The target is a toxin, or one domain of it: MPVKARTVRLTPLAEADLEAIWAYTYERWSLGQAERYIGELSTAFERLARRESVGWPSRAGGNYSRYLVGSHVVFYRETTETLDVIRVLHQRMDVDRHL

The starting binder is a nanobody, numbered sequentially along its chain: EVQLVESGGGLVQPGRSLTLSCAASGFSIDDYAMGWYRQAPGKQRELVAAIVRILKYYADSVKGRFTISRDNAKNSIYLQMNSLRPEDTALYYCAARDLADIDLDYWGQGTQVTVSS

Here is the predicted structure of the unmutated complex.
């Protein structure tokens, strides 16, 4: 039985995080590398939404799960119908100060 | 055999809207980073908007006014341009970059957008 994919939604903060990642990767490497990396993040969101990948509960004890993609951690929450991406933060950032 | 064909450009008054279309053939747009670029006379080509799978990007100068979208059934992308300004006057290009081989990109011939009184 096919499981209907949930809709990926981004909070305003997650949108800003992705724009910053795009700009940083483009400045540091190239437009092609930025596009490839953003594509990897998008694929991860889709797989999480389809329950093909599963993250771990946040250390901070919030209502978030976390999933590593490349150098970033995806912080997300699930509902019956959506996958809500809350933040996308570099893995070396202090999570408690940014969440 | 890869082709990108832009359409929808024209002369419009400031504050009006236009929709640009880009029909792709020879590849599936779902496997590519698709984008709209523009070049005004005497300026460098600049990224206006991009769509990579489900994620979208906009240049600061167009954020809130322009919307990129994709229709996989028509293998096409679109740029909805609202609240047009004279500064948006440029030749607009559709471009595709292969996510599997980022050295491979393809460009359309461009469609002119002129925003003038």
């Amino acid at each position: 039985m096919p499981v209907k994919a949930r809709t990926v939604r981004l909070t305003p903060l997650a949108e800003a995080d992705l724009e910053a990642i795009w700009a940083y990767t483009y400045e540091r490497w190239s437009l092609g590398q930025a596009e490839r990396y953003i594509g990897e993040l998008s694929t991860a969101f889709e797989r999480l939404a389809r329950r093909e990948s599963v993250g771990w509960p946040s250390r901070a004890g919030g209502n978030y799960s976390r999933y590593l993609v490349g150098s970033h951690v995806v912080f997300y929450r699930e509902t019956t119908e959506t996958l809500d991406v809350i933040r996308v933060l570099h893995q070396r950032m202090d999570v408690d100060r940014h969440l | 055999e890869v082709q990108l064909v832009e359409s929808g450009g024209g002369l419009v008054q400031p504050g009006r809207s236009l929709t640009l279309s880009c029909a792709a053939s020879g590849f599936s747009i779902d496997d590519y980073a698709m984008g709209w670029y523009r070049q005004a006379p005497g300026k460098q080509r600049e990224l206006v908007a991009a769509i990579v799978r489900i994620l979208k990007y906009y240049a600061d100068s167009v954020k809130g006014r322009f919307t990129i979208s994709r229709d996989n059934a028509k293998n096409s992308i679109y740029l909805q341009m609202n609240s047009l300004r004279p500064e948006d006057t440029a030749l607009y290009y559709c471009a595709a970059r292969d996510l599997a081989d980022i050295d491979l990109d393809y460009w359309g011939q461009g469609t002119q957008v002129t925003v003038s009184s």

All structures and changes in binding described here are computed predictions, not laboratory measurements.

## Variant 1: L99D

L99D replaces Leu99, in the binder's CDR3, with a negatively charged aspartate. The starting design, which serves as the running best, cannot be placed reliably on the target, so the leucine has no assignable contacts. With this change, the binder is predicted to bind less readily. The variant's placement is also uncertain, leaving the loss without a structural explanation.

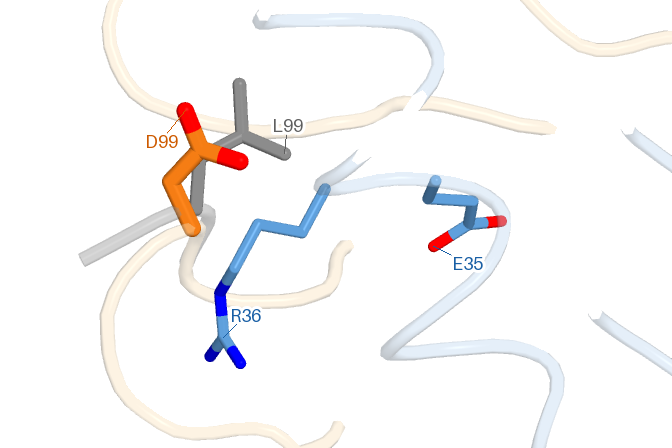
L99D beside target Glu35 and Arg36, with the old side chain in gray, the new one in orange and target residues in blue. In every panel, a dashed line is a polar contact in that particular model; the text counts only contacts that most of the models share.

## Variant 2: D101E

D101E lengthens Asp101 of CDR3, whose partners are unknown, by one methylene group while keeping its charge. The predicted effect on binding is unfavorable. No dependable binding mode emerges to show why so conservative a change should matter, and the aspartate stays.

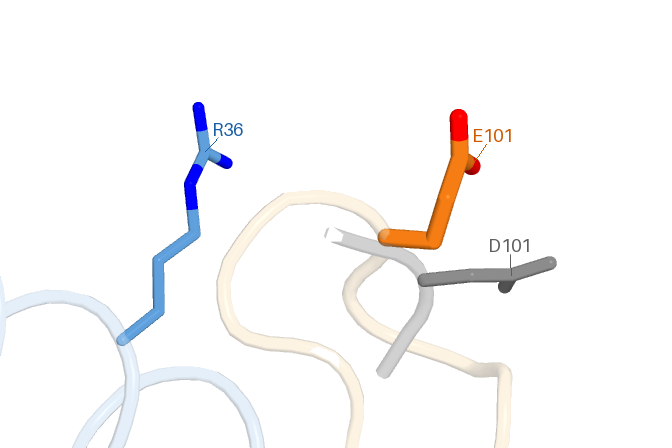
D101E, shown with target Arg36.

## Variant 3: I102V

I102V trims one carbon from Ile102, another CDR3 residue with no established contacts at this stage. Relative to the running best, the variant is expected to reduce binding. Valine offers less hydrophobic surface, but the complex remains too uncertain to tie the loss to a particular contact.

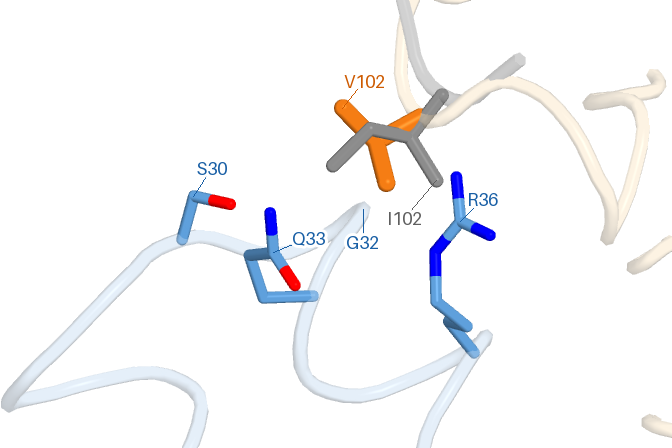
I102V with target Ser30, Gly32, Gln33 and Arg36.

## Variant 4: D101W

D101W exchanges the small acidic side chain of binder Asp101, still without known partners, for a large aromatic one. The change is predicted to be unfavorable for binding. The binder again finds no well-defined position, so the cause is unclear; neither a longer acid nor an uncharged ring improves on aspartate in this background.

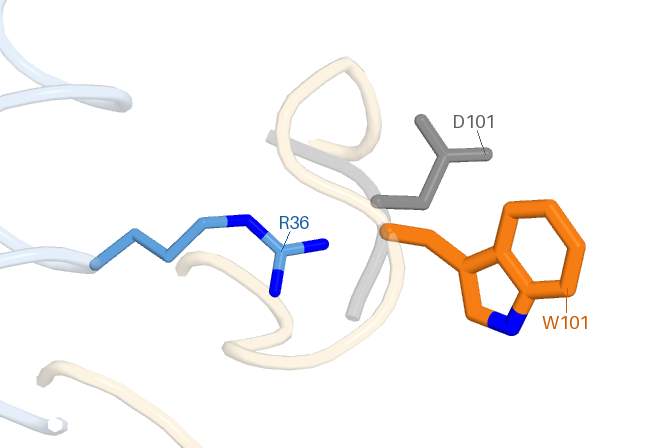
D101W next to target Arg36.

## Variant 5: Y57D

Y57D puts a short carboxylate in place of Tyr57 in CDR2, whose contacts in the starting design are unresolved. Carrying Y57D, the binder is impaired in predicted binding. No trustworthy contacts are available to account for this, and the starting design remains the running best.

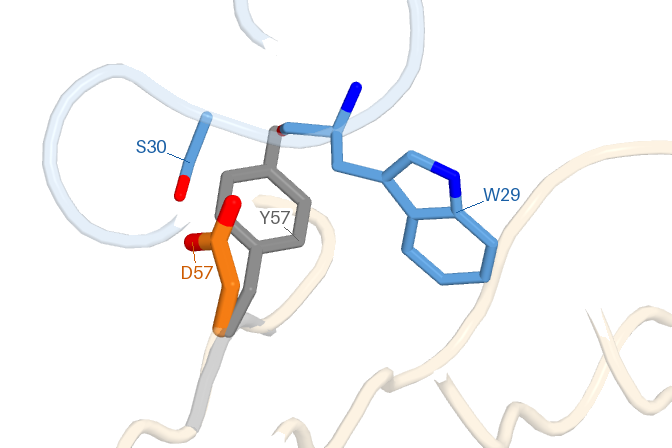
Y57D with target Trp29 and Ser30, the old binder superimposed on the new pose.

## Variant 6: R53N

R53N replaces the long, positively charged Arg53 of CDR2, which has no reliably defined partners, with a short neutral amide. When R53N is introduced into the running best, predicted binding is improved. The binder now adopts a well-defined pose, in which Asn53 forms hydrogen bonds with Ser42 and Glu46 on a target helix. A compact polar group probably fits against this helix where arginine is too long, despite the attraction arginine might have for glutamate. R53N is carried forward.

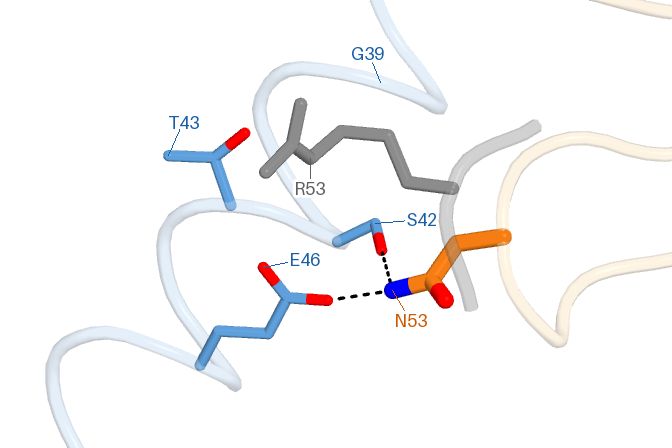
R53N with target Gly39, Ser42, Thr43 and Glu46.

## Variant 7: A33T

A33T adds a branched, hydroxyl-bearing side chain at Ala33 in CDR1, which rests against target Glu35. The binder is now predicted to bind far less readily. It also loses its defined pose, suggesting that the space beside the glutamate accommodates a methyl group and little more.

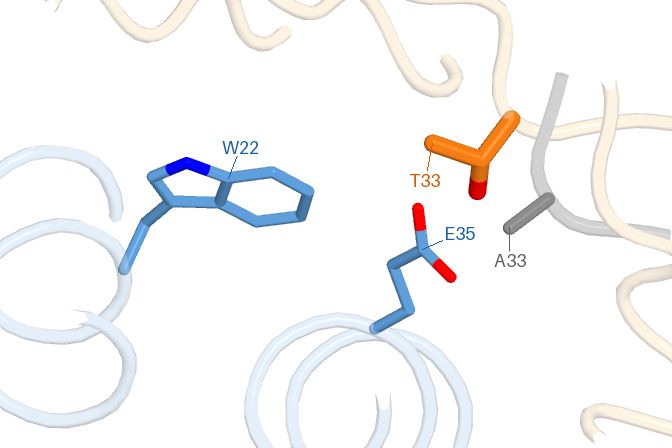
A33T beside target Trp22 and Glu35.

## Variant 8: L55R

L55R places arginine at Leu55, a CDR2 residue that contacts target Leu18, Ile38, Ser42 and Phe45. The computed effect on binding is strongly unfavorable, and the complex can no longer be modelled with confidence. This patch is mostly hydrophobic, so the likely cost is that of forcing a long, charged side chain out of water and in among nonpolar groups.

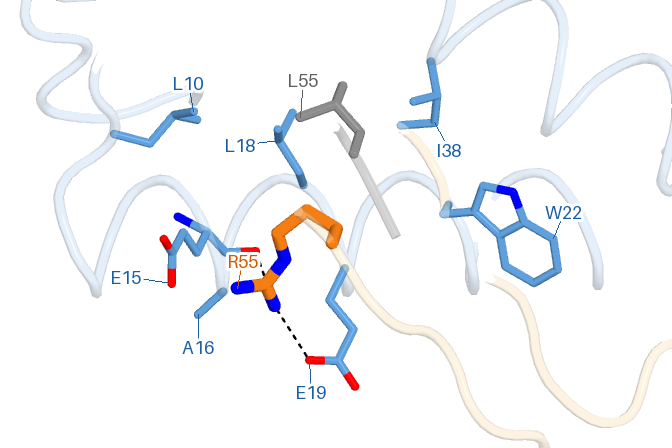
L55R with nearby target residues including Leu10, Leu18, Glu19, Trp22 and Ile38.

## Variant 9: Y57K

Y57K substitutes lysine for binder Tyr57, which in the running best lies against Trp22, Ala23 and Tyr26 along one face of a target helix. The variant sharply reduces predicted binding. No reliable pose survives, plausibly because a flexible, charged chain cannot reproduce the broad surface that tyrosine presents to the target's aromatic rings.

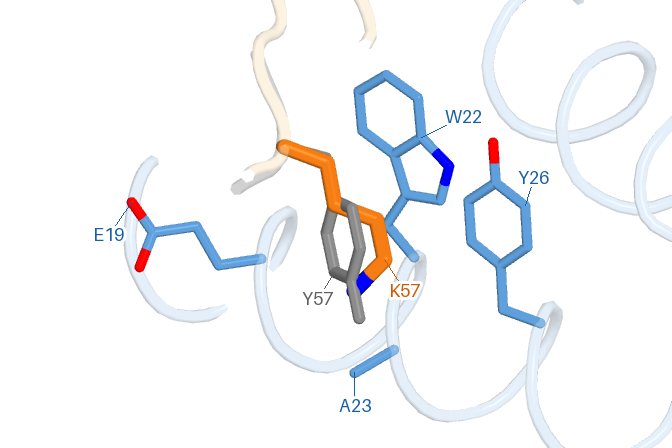
Y57K with target Glu19, Trp22, Ala23 and Tyr26.

## Variant 10: A33E

A33E introduces glutamate where binder Ala33 touches target Glu35. The change is predicted to be highly unfavorable for binding, and the binder's placement becomes uncertain. Repulsion between the carboxylates may contribute, but since neutral threonine also fares badly here, crowding is the simpler shared explanation.

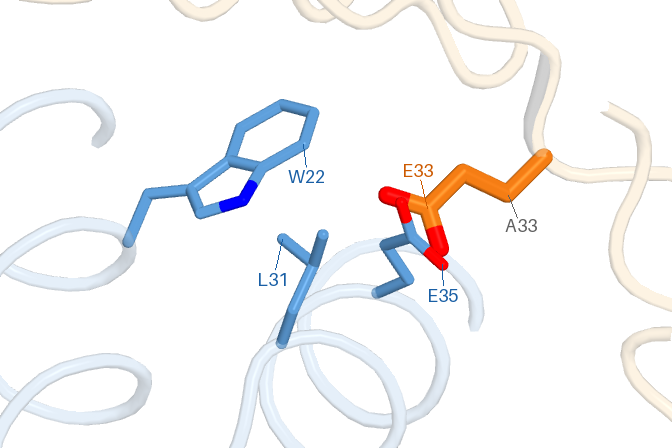
A33E superimposed on the earlier design's pose, with target Trp22, Leu31 and Glu35.

## Variant 11: K56V

K56V changes Lys56 of CDR2, which only grazes target Glu19 and Trp22, to valine. Carrying this change, the binder is severely impaired in modelled binding and has no settled position on the target. Such marginal contacts do not explain a loss of this size. Valine's branching may disturb the local backbone, or the lysine's charge may matter at a distance.

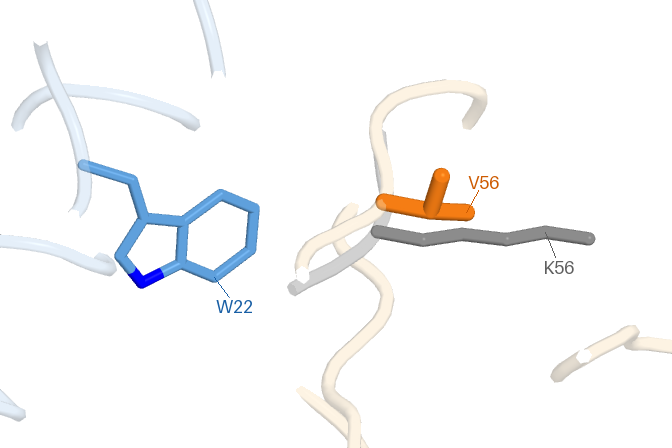
K56V near target Trp22.

## Variant 12: I102Y

I102Y enlarges CDR3's Ile102, which now sits against target Gly32, Gln33 and Arg36. When the change enters the running best, predicted binding is greatly weakened. The tyrosine's contacts cannot be assigned reliably. A glycine lets a partner approach a helix closely, and a bulky ring probably cannot occupy the snug position that isoleucine takes there.

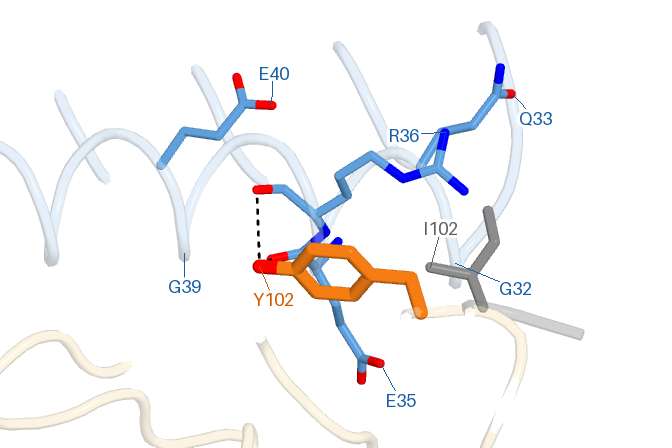
I102Y with target Gly32, Gln33, Glu35, Arg36, Gly39 and Glu40.

## Variant 13: D105L

D105L replaces Asp105, a CDR3 residue with no persistent target contact, with leucine. The binder is now predicted to bind more readily. Leu105 makes no lasting contact either, but the interface shifts elsewhere: binder Arg97 gains packing against target Glu35, while binder Val52 loses its contact with that glutamate and binder Leu55 leaves target Ser42. The benefit appears indirect, perhaps because removing a negative charge alters the loop or frees Arg97 to engage the target. D105L joins R53N in the running best.

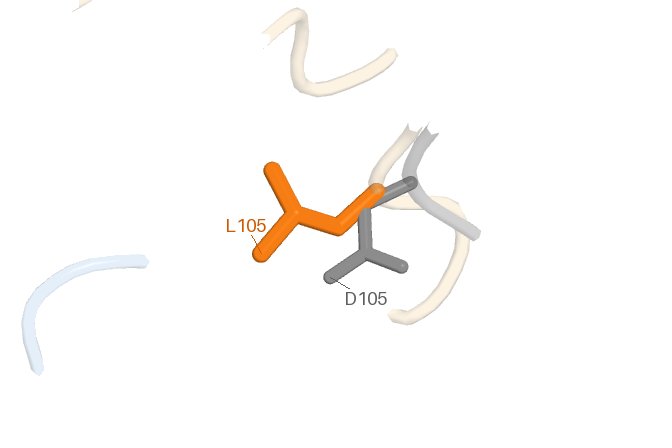
D105L, with no target residue close enough to be drawn.

## Variant 14: Y57L

Y57L puts an aliphatic side chain at binder Tyr57, whose partners remain target Trp22, Ala23 and Tyr26. The expected effect on binding is markedly unfavorable. Leu57 reaches only Trp22; elsewhere, binder Leu55 loses target Phe45 and binder Asn53 gains packing against target Ser42. Hydrophobicity alone therefore seems insufficient. Together with the aspartate and lysine results, this points to a need for the reach and flat shape of the ring.

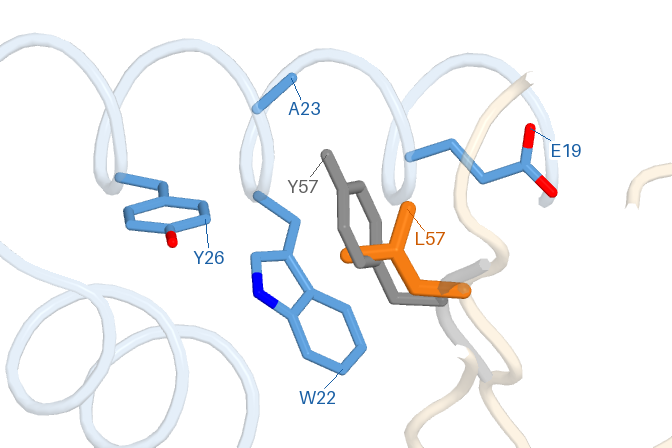
Y57L beside target Glu19, Trp22, Ala23 and Tyr26.

## Variant 15: R97M

R97M substitutes methionine for Arg97 of CDR3, which contacts target Gly32 and Glu35 and forms a salt bridge with the latter. Relative to the running best, this variant greatly reduces computed binding. The pose is no longer well determined. Methionine retains much of arginine's length but none of its charge, which implicates the salt bridge as the important interaction.

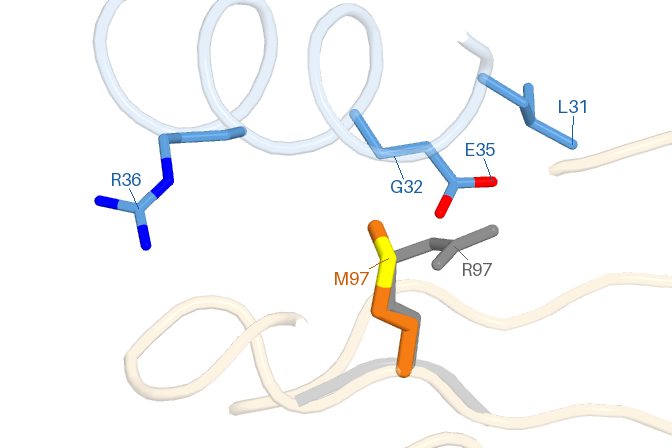
R97M superimposed on the earlier design's pose, with target Leu31, Gly32, Glu35 and Arg36.

## Variant 16: L99Y

L99Y introduces an aromatic ring at binder Leu99, which leans on target Glu35. The change is unfavorable for predicted binding. Tyr99 keeps that contact and also reaches target Gly39, so the contacts alone do not explain the decline. The ring may carry a steric or desolvation cost that outweighs the extra surface it covers.

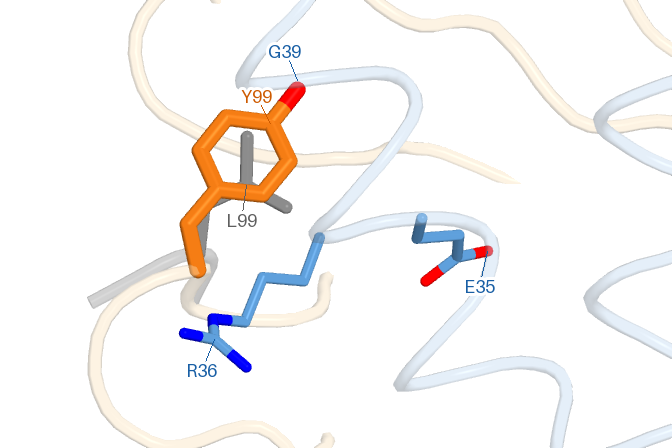
L99Y with target Glu35, Arg36 and Gly39.

## Variant 17: L55V

L55V shortens binder Leu55, now in contact with target Leu18, Ile38 and Phe45. Carrying L55V, the binder is improved in predicted binding. Val55 keeps Leu18 and Ile38 and exchanges Phe45 for target Trp22. Binder Val52 regains target Glu35, binder Asn53 trades its hydrogen bond to target Ser42 for packing, and binder Arg97 loses its packing against Glu35 while keeping the salt bridge. Unlike arginine, valine preserves the nonpolar character of this position, and its smaller size may let CDR2 settle more comfortably. The change is carried forward with R53N and D105L.

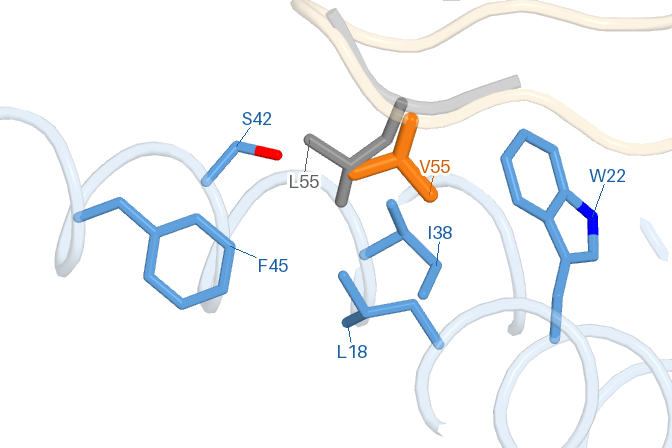
L55V among target Leu18, Trp22, Ile38, Ser42 and Phe45.

## Variant 18: R97N

R97N places a short amide at binder Arg97, which touches target Gly32 and pairs with the charge of target Glu35. When R97N is introduced, binding is expected to be much weakened. Asn97 forms a hydrogen bond with Glu35, but the salt bridge and the Gly32 contact are gone. As with methionine, a neutral side chain appears to be a poor substitute, even when it can donate a hydrogen bond.

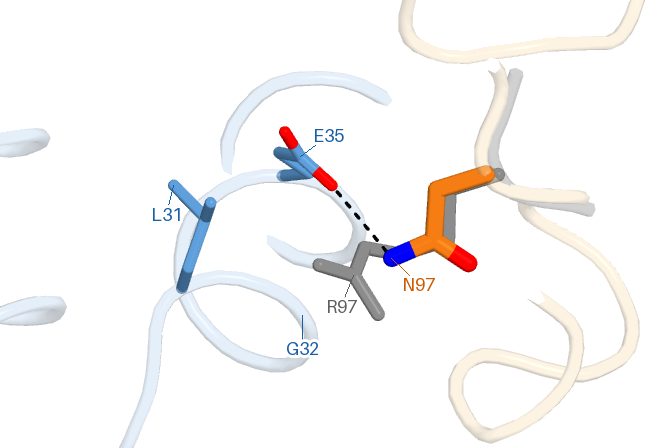
R97N with target Leu31, Gly32 and Glu35.

## Variant 19: N53L

N53L gives a similarly sized, nonpolar side chain to binder Asn53, which rests on target Ser42 and hydrogen-bonds to target Glu46. The binder is predicted to bind less readily as a result. Leu53 retains the Ser42 contact but cannot form the hydrogen bond, which probably accounts for the loss. Asparagine is retained.

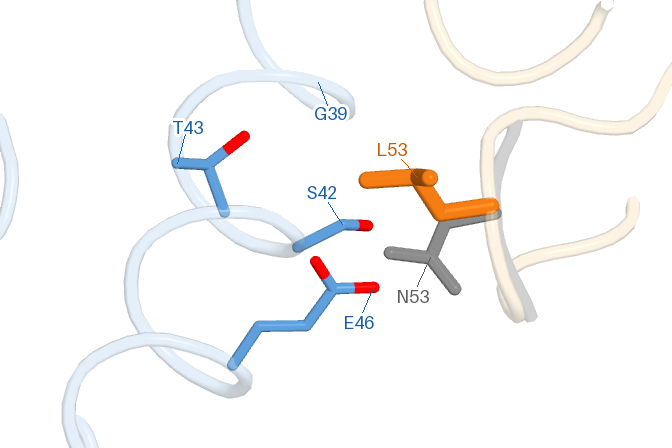
N53L beside target Gly39, Ser42, Thr43 and Glu46.

## The resulting design and its interface

The best design overall carries R53N, L55V and D105L. It ranks far above the starting design in predicted binding, and its interface is modelled with confidence.

Its sequence is: EVQLVESGGGLVQPGRSLTLSCAASGFSIDDYAMGWYRQAPGKQRELVAAIVNIVKYYADSVKGRFTISRDNAKNSIYLQMNSLRPEDTALYYCAARDLADIDLLYWGQGTQVTVSS

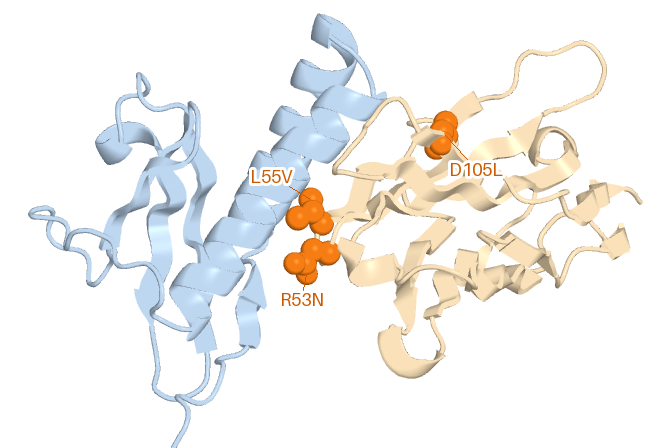
The whole final complex, with the target in pale blue, the binder in pale orange and the side chains that differ from the start as orange spheres.

The predictions favor a binder that covers the nonpolar surface of the target's helices with CDR2. Position 57 is best served by tyrosine, spanning target Trp22, Ala23 and Tyr26, and position 55 by a compact hydrophobic residue against target Leu18, Trp22 and Ile38. At position 53, a short polar side chain that hydrogen-bonds to target Glu46 is preferred to arginine or leucine. Other contacts are modelled but untested by substitution: binder Ala50 and Val52 meet target Trp22, binder Ile54 reaches the target's strand residues Val8 and Leu10, and in the binder's framework Tyr37 and Leu47 cover target Leu31 while Lys63 forms a salt bridge with target Glu19.

Around target Glu35, the predictions favor arginine at binder position 97 for the salt bridge, a small alanine at 33 and leucine at 99, with isoleucine at 102 against target Gly32, Gln33 and Arg36. They also prefer lysine at binder position 56 and leucine at 105, although direct contacts explain neither preference. The changes they count most heavily against a binder are added bulk at 33 or 102, a long charged side chain at 55, valine at 56, loss of the ring at 57 and loss of the positive charge at 97.